# Reading a nanobody's interface with an archaeal PIN domain protein

The starting design is a 115-residue nanobody that sits against a mostly helical surface of a PIN domain-containing protein from Archaea. Its CDR2 covers a largely hydrophobic patch, CDR3 lies along a neighbouring helix, and CDR1 adds a salt bridge.

Target: MIAIDASALACFLLKEEGWREVGEALKEGALSPDLVLKEVSNAILKRFRRGEMSKEEVDAALQALSALTGRALKVEEETKYVEEAIKVAMDRGLTVFDAVYIVFSKGKNLRLMTADDRQAKAASEEGVEVRLIQAKR

Starting design: QVQLVESGGGLVQAGGSLRLSCAASGFTLNDYIVAWYRQAPGKEREWVAAIVTVLDLSKYADSVKGRFTISRDNAKNTVYLQMNSLKPEDTAVYYCYVYGRGTYWGQGTQVTVSA

In silico complex, binder last:
Amino acid sequence: MIAIDASALACFLLKEEGWREVGEALKEGALSPDLVLKEVSNAILKRFRRGEMSKEEVDAALQALSALTGRALKVEEETKYVEEAIKVAMDRGLTVFDAVYIVFSKGKNLRLMTADDRQAKAASEEGVEVRLIQAKR
Amino acid sequence: QVQLVESGGGLVQAGGSLRLSCAASGFTLNDYIVAWYRQAPGKEREWVAAIVTVLDLSKYADSVKGRFTISRDNAKNTVYLQMNSLKPEDTAVYYCYVYGRGTYWGQGTQVTVSA
């Protein structure tokens, strides 16, 4: 069981480098604030607007996200983490959105899976064990 | 060369069943999201079902939920669509669609459901 942020979840859905490692974590079960659904959906929309995805590709990615949710990926309302997240965001120079994943992981006593180096560093500084997804070297 | 070959279409009476197959060559389906789409004459192509193959998790359009089942056979590199309780409104060309590090469409297989 692992906490996952939007960067890692998008990596899986968009089949970016390292996506298989995220897939293995999802097989074992992942948790996240429900904010992750909005952030991943927005990442997909941005690719579509840039002409990087067709309508069918968007549909496939969103249907996959829907298939995962409530099963391989479980989400909780983010609101109970916001107050602590603001404090962490101030201390670490993060957005509140990024800090919510760190606070969530800490409160659940879970490792955080992320594909974002900056997120990984901040999580480690807050005492959260990190599983960083990186492209092949 | 990557290929997707759909098969299993045909003519069936309402209430009947068909099983469609989507066989892939040139890549492994388990690494992809596989979907079935259909297109009736004069209509836009519409999504029917999808499977996140590596996780064995599936989702269905409301119009087919409870009647259609998507499944896979990794040994045969094939995804299936089991279609039960068929209705005339299910008449369409059915396409296998694969999404991942590349995107591929099959050629389509005709399903015709007579009243």
């Amino acid at each position: 069981m692992i906490a996952i942020d939007a960067s890692a979840l998008a990596c899986f859905l968009l089949k970016e480098e390292g996506w298989r490692e995220v897939g293995e974590a999802l097989k074992e079960g992942a948790l996240s604030p429900d904010l992750v659904l909005k952030e991943v959906s927005n990442a997909i929309l941005k690719r579509f607007r840039r002409g990087e995805m067709s309508k069918e590709e968007v549909d496939a990615a969103l249907q996959a996200l829907s298939a995962l949710t409530g099963r391989a990926l479980k989400v909780e309302e983010e609101t109970k983490y916001v107050e602590e997240a603001i404090k962490v965001a101030m201390d670490r120079g993060l957005t509140v959105f990024d800090a919510v994943y760190i606070v969530f992981s800490k409160g659940k006593n879970l490792r955080l899976m992320t594909a974002d180096d900056r997120q990984a560093k901040a999580a480690s500084e807050e005492g959260v064990e990190v599983r960083l997804i990186q492209a092949k070297r | 060369q990557v290929q997707l070959v759909e098969s299993g279409g045909g003519l069936v009476q309402a209430g009947g069943s068909l099983r469609l197959s989507c066989a892939a060559s040139g890549f492994t389906l388990n690494d992809y999201i596989v979907a079935w789409y259909r297109q009736a004459p004069g209509k836009e192509r519409e999504w029917v079902a999808a499977i996140v193959t590596v996780l064995d998790l599936s989702k269905y359009a409301d119009s087919v939920k409870g009647r259609f089942t998507i499944s896979r056979d990794n040994a045969k590199n094939t995804v299936y669509l089991q279609m039960n309780s068929l209705k005339p409104e299910d008449t369409a060309v059915y396409y296998c669609y694969v999404y991942g590090r590349g995107t591929y469409w099959g050629q389509g297989t005709q399903v015709t459901v007579s009243a």

Every structure and outcome here is computed, not measured in an assay. Numbering runs sequentially along each chain and follows no antibody scheme. Each variant is built on and compared with the template, meaning the best design so far.

## The CDR2 and CDR3 contacts

The first variant combines S58V and K59S. Binder Ser58 hydrogen-bonds through its backbone to target Arg71, while Lys59 bonds to target Ser66 and rests against Ser66 and Ala67. The pair is predicted to make the binder far less potent. Val58 keeps the backbone bond, but Ser59 only grazes target Gln63 and Ala67, and binder Thr103 loses its bond to target Glu57. Lysine's reach may matter, though neither edit is tested alone.

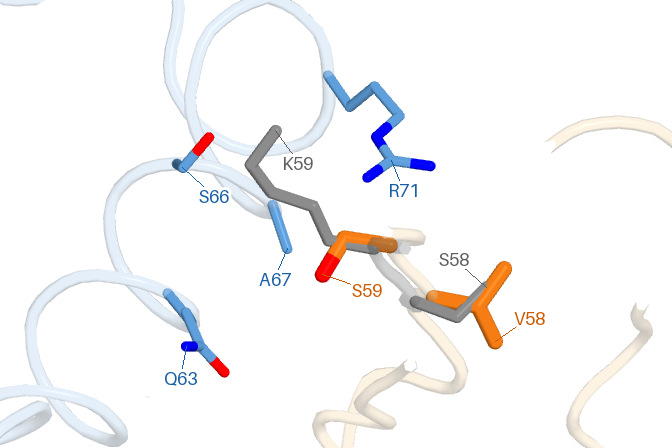
S58V and K59S beside target Gln63, Ser66, Ala67 and Arg71, with old side chains gray, new ones orange and target residues blue. Throughout, dashed lines are the polar contacts of just the one model drawn; a bond that most other predictions lack is treated as absent in the text.

L55R replaces a leucine nestled among target Phe12, Leu26, Lys27 and Leu68. The predicted consequence for complex formation is a loss. Arg55 bonds to the Lys27 backbone and touches Lys27 and Ala72, while binder Val54 picks up Leu26 and Lys27. That apparently cannot replace leucine's fit in a greasy pocket.

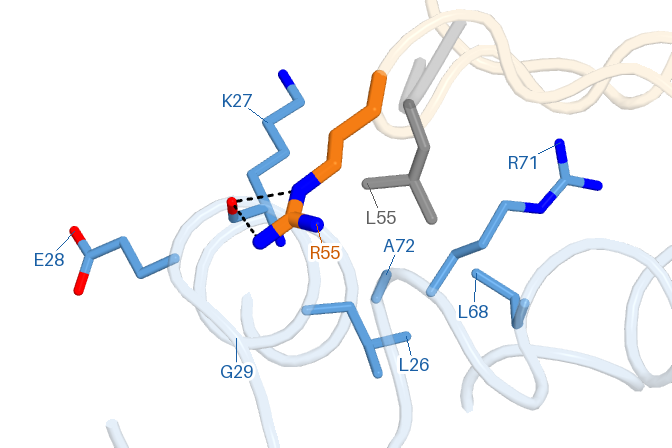
L55R with target Leu26, Lys27, Leu68, Arg71 and Ala72.

Y99N changes a tyrosine that bonds to the backbone of target Leu13 and lies over Glu57, Ala60 and Ala61. With it, modelled association deteriorates. Asn99 retains only Glu57 and Ala60, and Thr103's bond to Glu57 disappears. Asparagine is probably too short to cover the helix and reach Leu13.

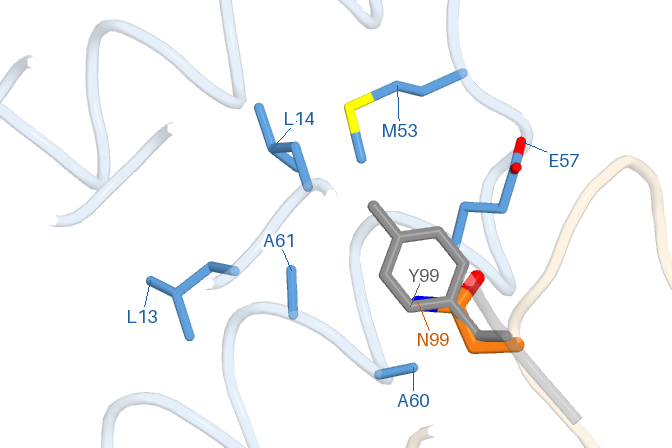
Y99N with target Leu13, Glu57, Ala60 and Ala61.

L57Y puts an aromatic ring where leucine leans on target Leu68 and Arg71. It is predicted to leave the binder much less potent. No reliable pose emerges, so crowding by the ring is only a guess.

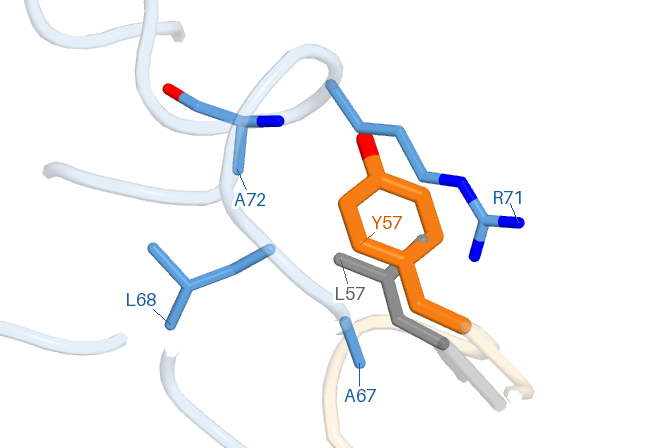
L57Y with target Ala67, Leu68, Arg71 and Ala72.

Next come V52S, S58L and Y99N together. Val52 touches target Phe12 and Ala64, Ser58 makes its backbone bond to Arg71, and Tyr99 reaches to Leu13. The computed result is a large loss, with no dependable placement of the binder. Y99N is already unfavorable alone, but each edit's share here is unknown.

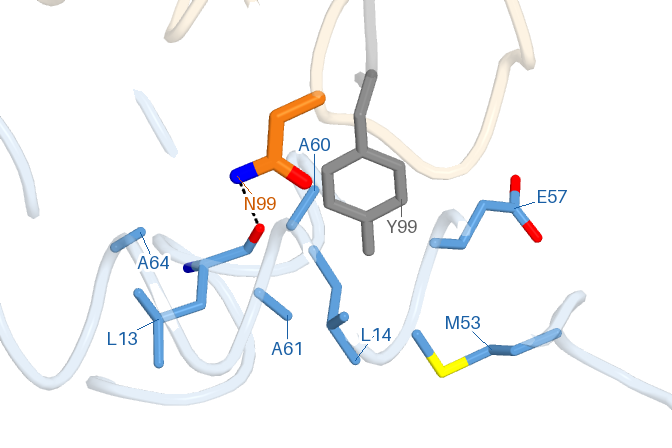
Y99N from this variant, with target Leu13, Glu57, Ala60, Ala61 and Ala64.

## CDR1 and the surface around target Glu57

T28N and I33V both alter CDR1, where Thr28 has no lasting target contact and Ile33 rests on target Ala64. Predicted association improves, and this variant becomes the template. Asn28 also makes no regular contact, and Val33 only brushes Ala60 and Ala64, so the contacts do not explain the gain.

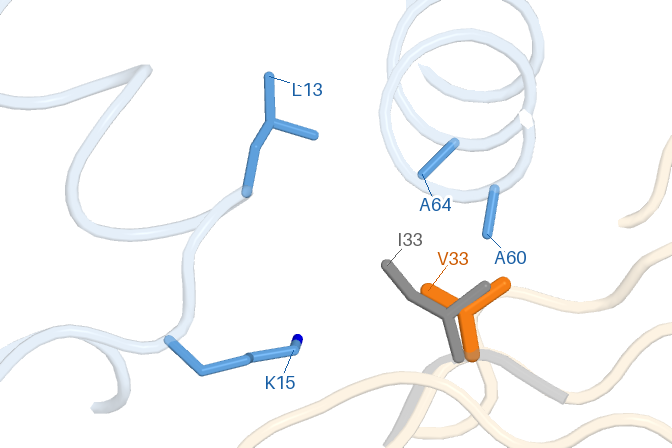
I33V with target Leu13, Lys15, Ala60 and Ala64.

T103S removes a methyl group from a residue that touches and hydrogen-bonds to target Glu57. The edit is expected to make the binder more potent, and it is carried forward. Ser103 keeps the same interactions. Perhaps the smaller side chain presents its hydroxyl more easily, but the contacts show no clear cause.

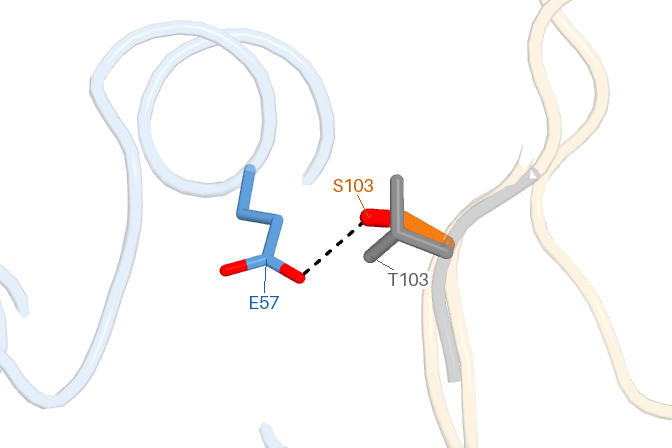
T103S beside target Glu57.

V54Q comes with Y99L. Val54 touches target Phe12, and Tyr99 now reaches Met53 as well as its earlier partners. The modelled effect on complex formation is a large loss. Gln54 trades Phe12 for Gly23 and a bond to Glu24. Leu99 still covers Glu57, Ala60 and Ala61 but gives up Met53 and, lacking a hydroxyl, the Leu13 bond. Binder Val33 settles onto Ala64, while Tyr97 loses its bond to the Glu57 backbone. Either edit could be responsible.

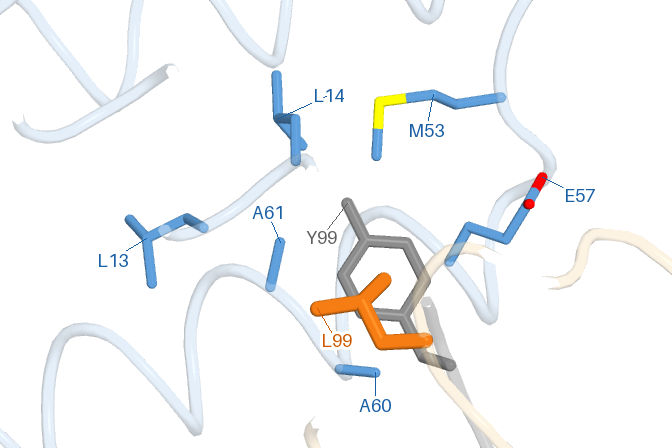
Y99L with target Leu13, Met53, Glu57, Ala60 and Ala61.

N30L, T53V and G102S span the CDRs. Asn30 and Thr53 make no consistent target contact, and Gly102 just grazes target Glu57. Computed association improves, so all three enter the template. None of the new residues holds a contact, but binder Ala50 now meets target Gln63. An indirect effect on loop shape is plausible, with no single edit to credit.

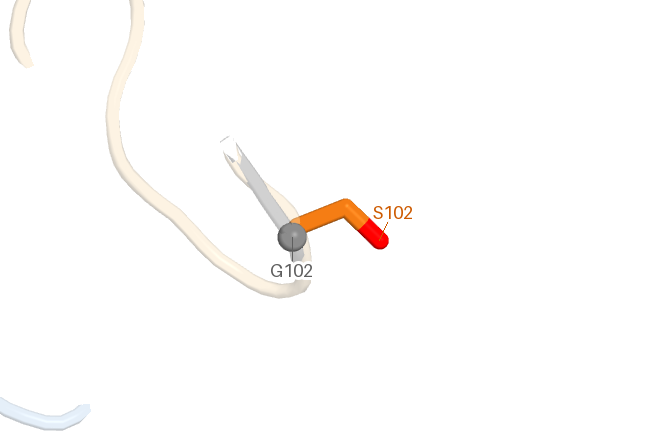
G102S, with no target residue close enough to be drawn.

Y99R swaps the tyrosine spanning target Leu13, Met53, Glu57, Ala60 and Ala61 for a flexible cation. It is predicted to render the binder far less potent, and the pose becomes uncertain. Although Glu57 offers an opposite charge, the site seems to prefer a flat ring tipped with a hydroxyl.

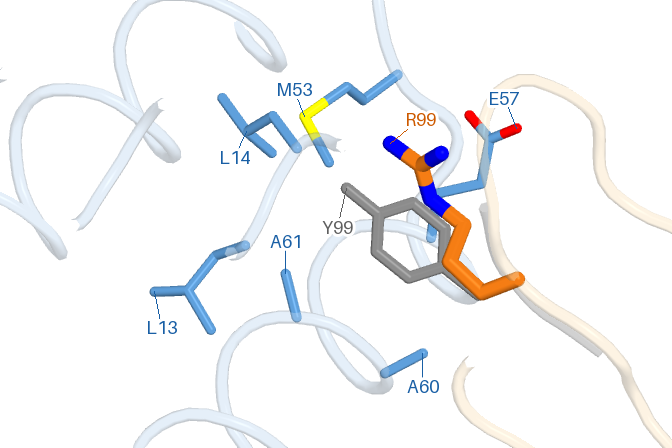
Y99R with target Leu13, Met53, Glu57, Ala60 and Ala61.

Y97K is paired with S103Y. Tyr97 rests on target Glu56 and bonds to the Glu57 backbone, while Ser103 also bonds to Glu57. The predicted consequence is a large loss, without a trustworthy pose. Removing one ring or adding the other might disrupt the fit, and the acidic surroundings do not rescue this lysine-bearing variant.

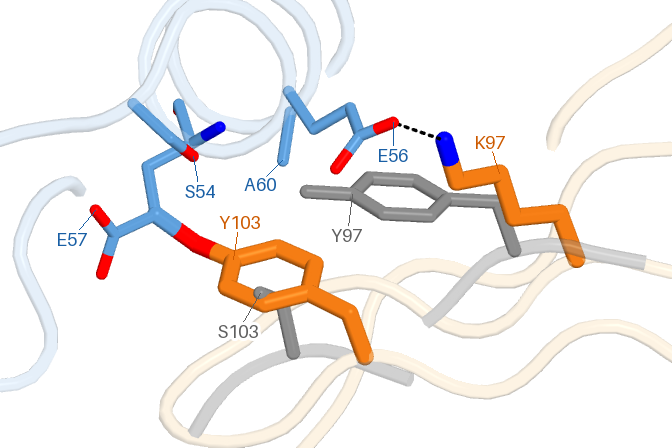
Y97K and S103Y with target Ser54, Glu56, Glu57 and Ala60.

## The Phe12 pocket and the Lys15 edge

L57I and R101G change the leucine against target Leu68 and Arg71 and an arginine that skims target Lys15. With both, modelled association weakens. Ile57 keeps Arg71 but exchanges Leu68 for Ala67, and Gly101 lightly touches Leu14, Lys15 and Glu57. Binder Tyr37, which bonds to Gln63 in the template, lets go, as does Ala50, and Tyr99 loses its Leu13 bond. Altered branching or a looser CDR3 could each shift the binder.

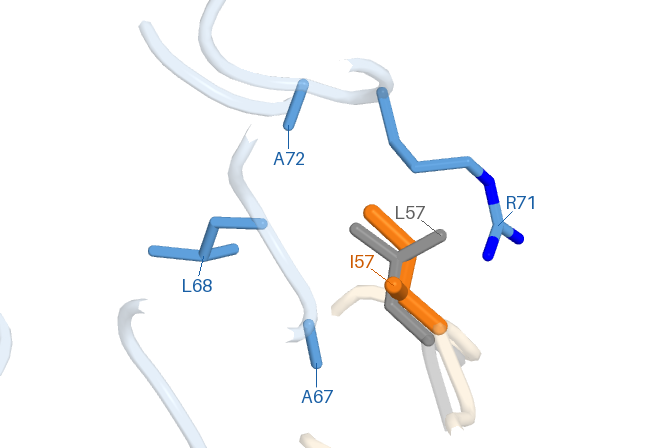
L57I with target Ala67, Leu68, Arg71 and Ala72.

Y99L returns alongside G100Y, replacing the tyrosine bonded to target Leu13 and a glycine that barely meets Lys15. Together they are expected to make the binder much less potent. Tyr100 lies against Leu14 and Lys15, and binder Tyr37 gains a bond to Asp59. However, Leu99 again misses Leu13 and Met53, Ala50 leaves Gln63, and Tyr97 and Ser103 lose their Glu57 bonds. A ring next door apparently cannot stand in for Tyr99.

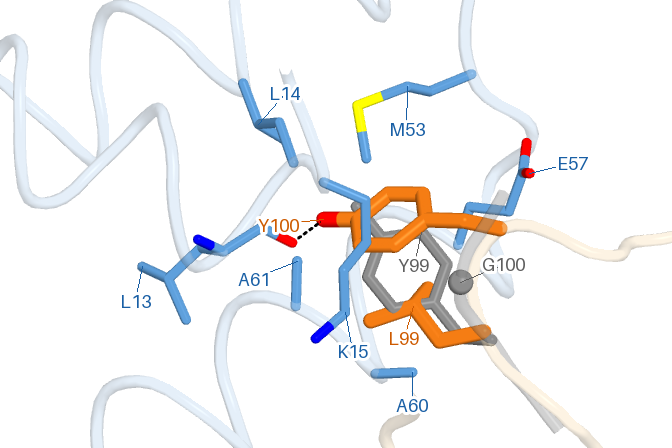
Y99L and G100Y with target Leu13, Leu14, Lys15, Met53 and Glu57.

L55V and S103D alter the leucine in the target's Phe12 pocket and the serine bonded to Glu57. The computed effect on complex formation is a large loss. Val55 retains Leu26 and Lys27 but loses Phe12 and Leu68, while Asp103 puts a negative charge beside Glu57. Binder Val33 and Leu57 gain Ala64 and Ala72 respectively, but the Gln63 bonds of Tyr37 and Trp47 vanish, along with Ala50's contact. An underfilled pocket and charge repulsion are both plausible causes.

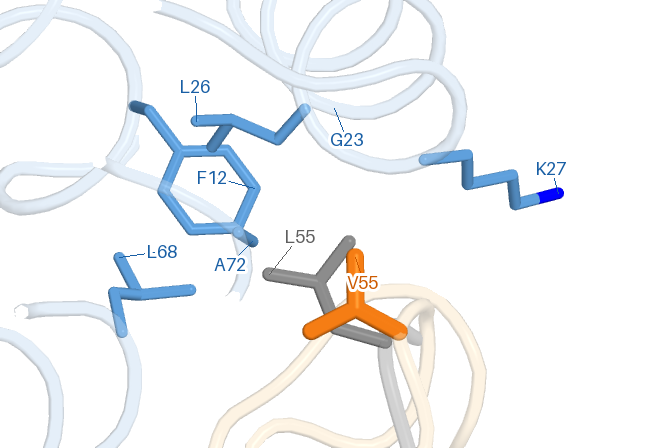
L55V with target Phe12, Leu26, Lys27 and Leu68.

A50Y and L55D replace the alanine against target Gln63 and the same pocket leucine. Predicted association deteriorates sharply, and no convincing pose forms. Burying a carboxylate is usually costly and tyrosine may crowd Gln63, but these explanations cannot be separated.

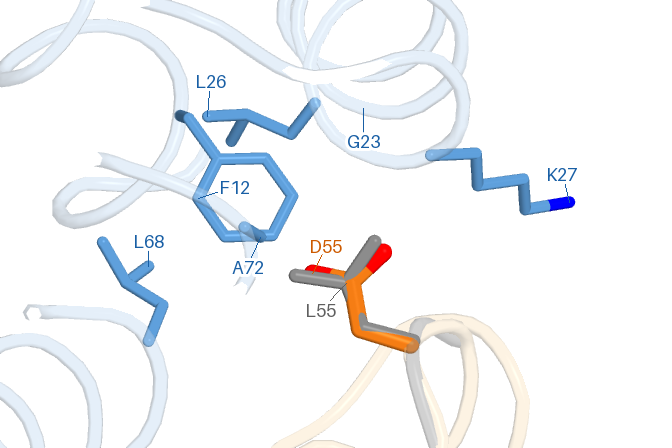
L55D laid onto the template's pose, with target Phe12, Leu26, Lys27 and Leu68.

L55E, Y97Q and G100P change the pocket leucine, the tyrosine on target Glu56 and Glu57, and the glycine near Lys15. They are predicted to leave the binder far less potent. Glu55 keeps only Leu68, Gln97 merely brushes Glu56, and Pro100 rests on Lys15. Binder Tyr37, Trp47 and Ala50 lose their bonds or contact with Gln63. Reduced packing at both ends of the interface probably contributes.

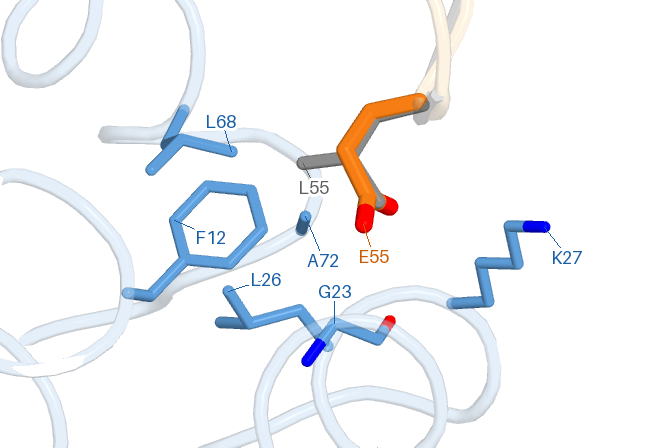
L55E with target Phe12, Leu26, Lys27 and Leu68.

## The whole interface

The best design carries T28N, N30L, I33V, T53V, G102S and T103S. It is predicted to bind far better than the start, with a confidently modelled interface.

Final design: QVQLVESGGGLVQAGGSLRLSCAASGFNLLDYVVAWYRQAPGKEREWVAAIVVVLDLSKYADSVKGRFTISRDNAKNTVYLQMNSLKPEDTAVYYCYVYGRSSYWGQGTQVTVSA

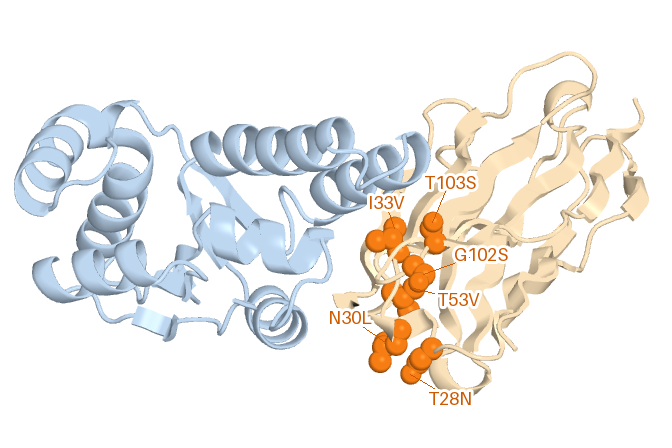
The final complex, with the target pale blue, the binder pale orange and side chains that differ from the start as orange spheres.

The predictions favor keeping CDR2's aliphatic cluster: Val52 and Val54 on target Phe12, Leu55 in the pocket of Phe12, Leu26, Lys27 and Leu68, and Leu57 against Leu68 and Arg71. In CDR3 they favor Tyr99, whose ring covers the helix while it bonds to the Leu13 backbone, and a small hydroxyl side chain at 103 facing Glu57.

The best model also uses binder Tyr97 and Trp105 on target Glu56, Tyr37, Trp47 and Ala50 around Gln63, Lys59 on Ser66, and Ser58's backbone on Arg71. Binder Asp31 touches target Trp19 and forms a salt bridge with Arg20. None of these positions is tested alone.

The clearest things to avoid are arginine at 55, tyrosine at 57, and asparagine or arginine at 99. Combined edits also argue against shortening 55 or making it acidic, and against an acid or a ring at 103. The predicted gains come from conservative or peripheral edits that leave the central contacts intact.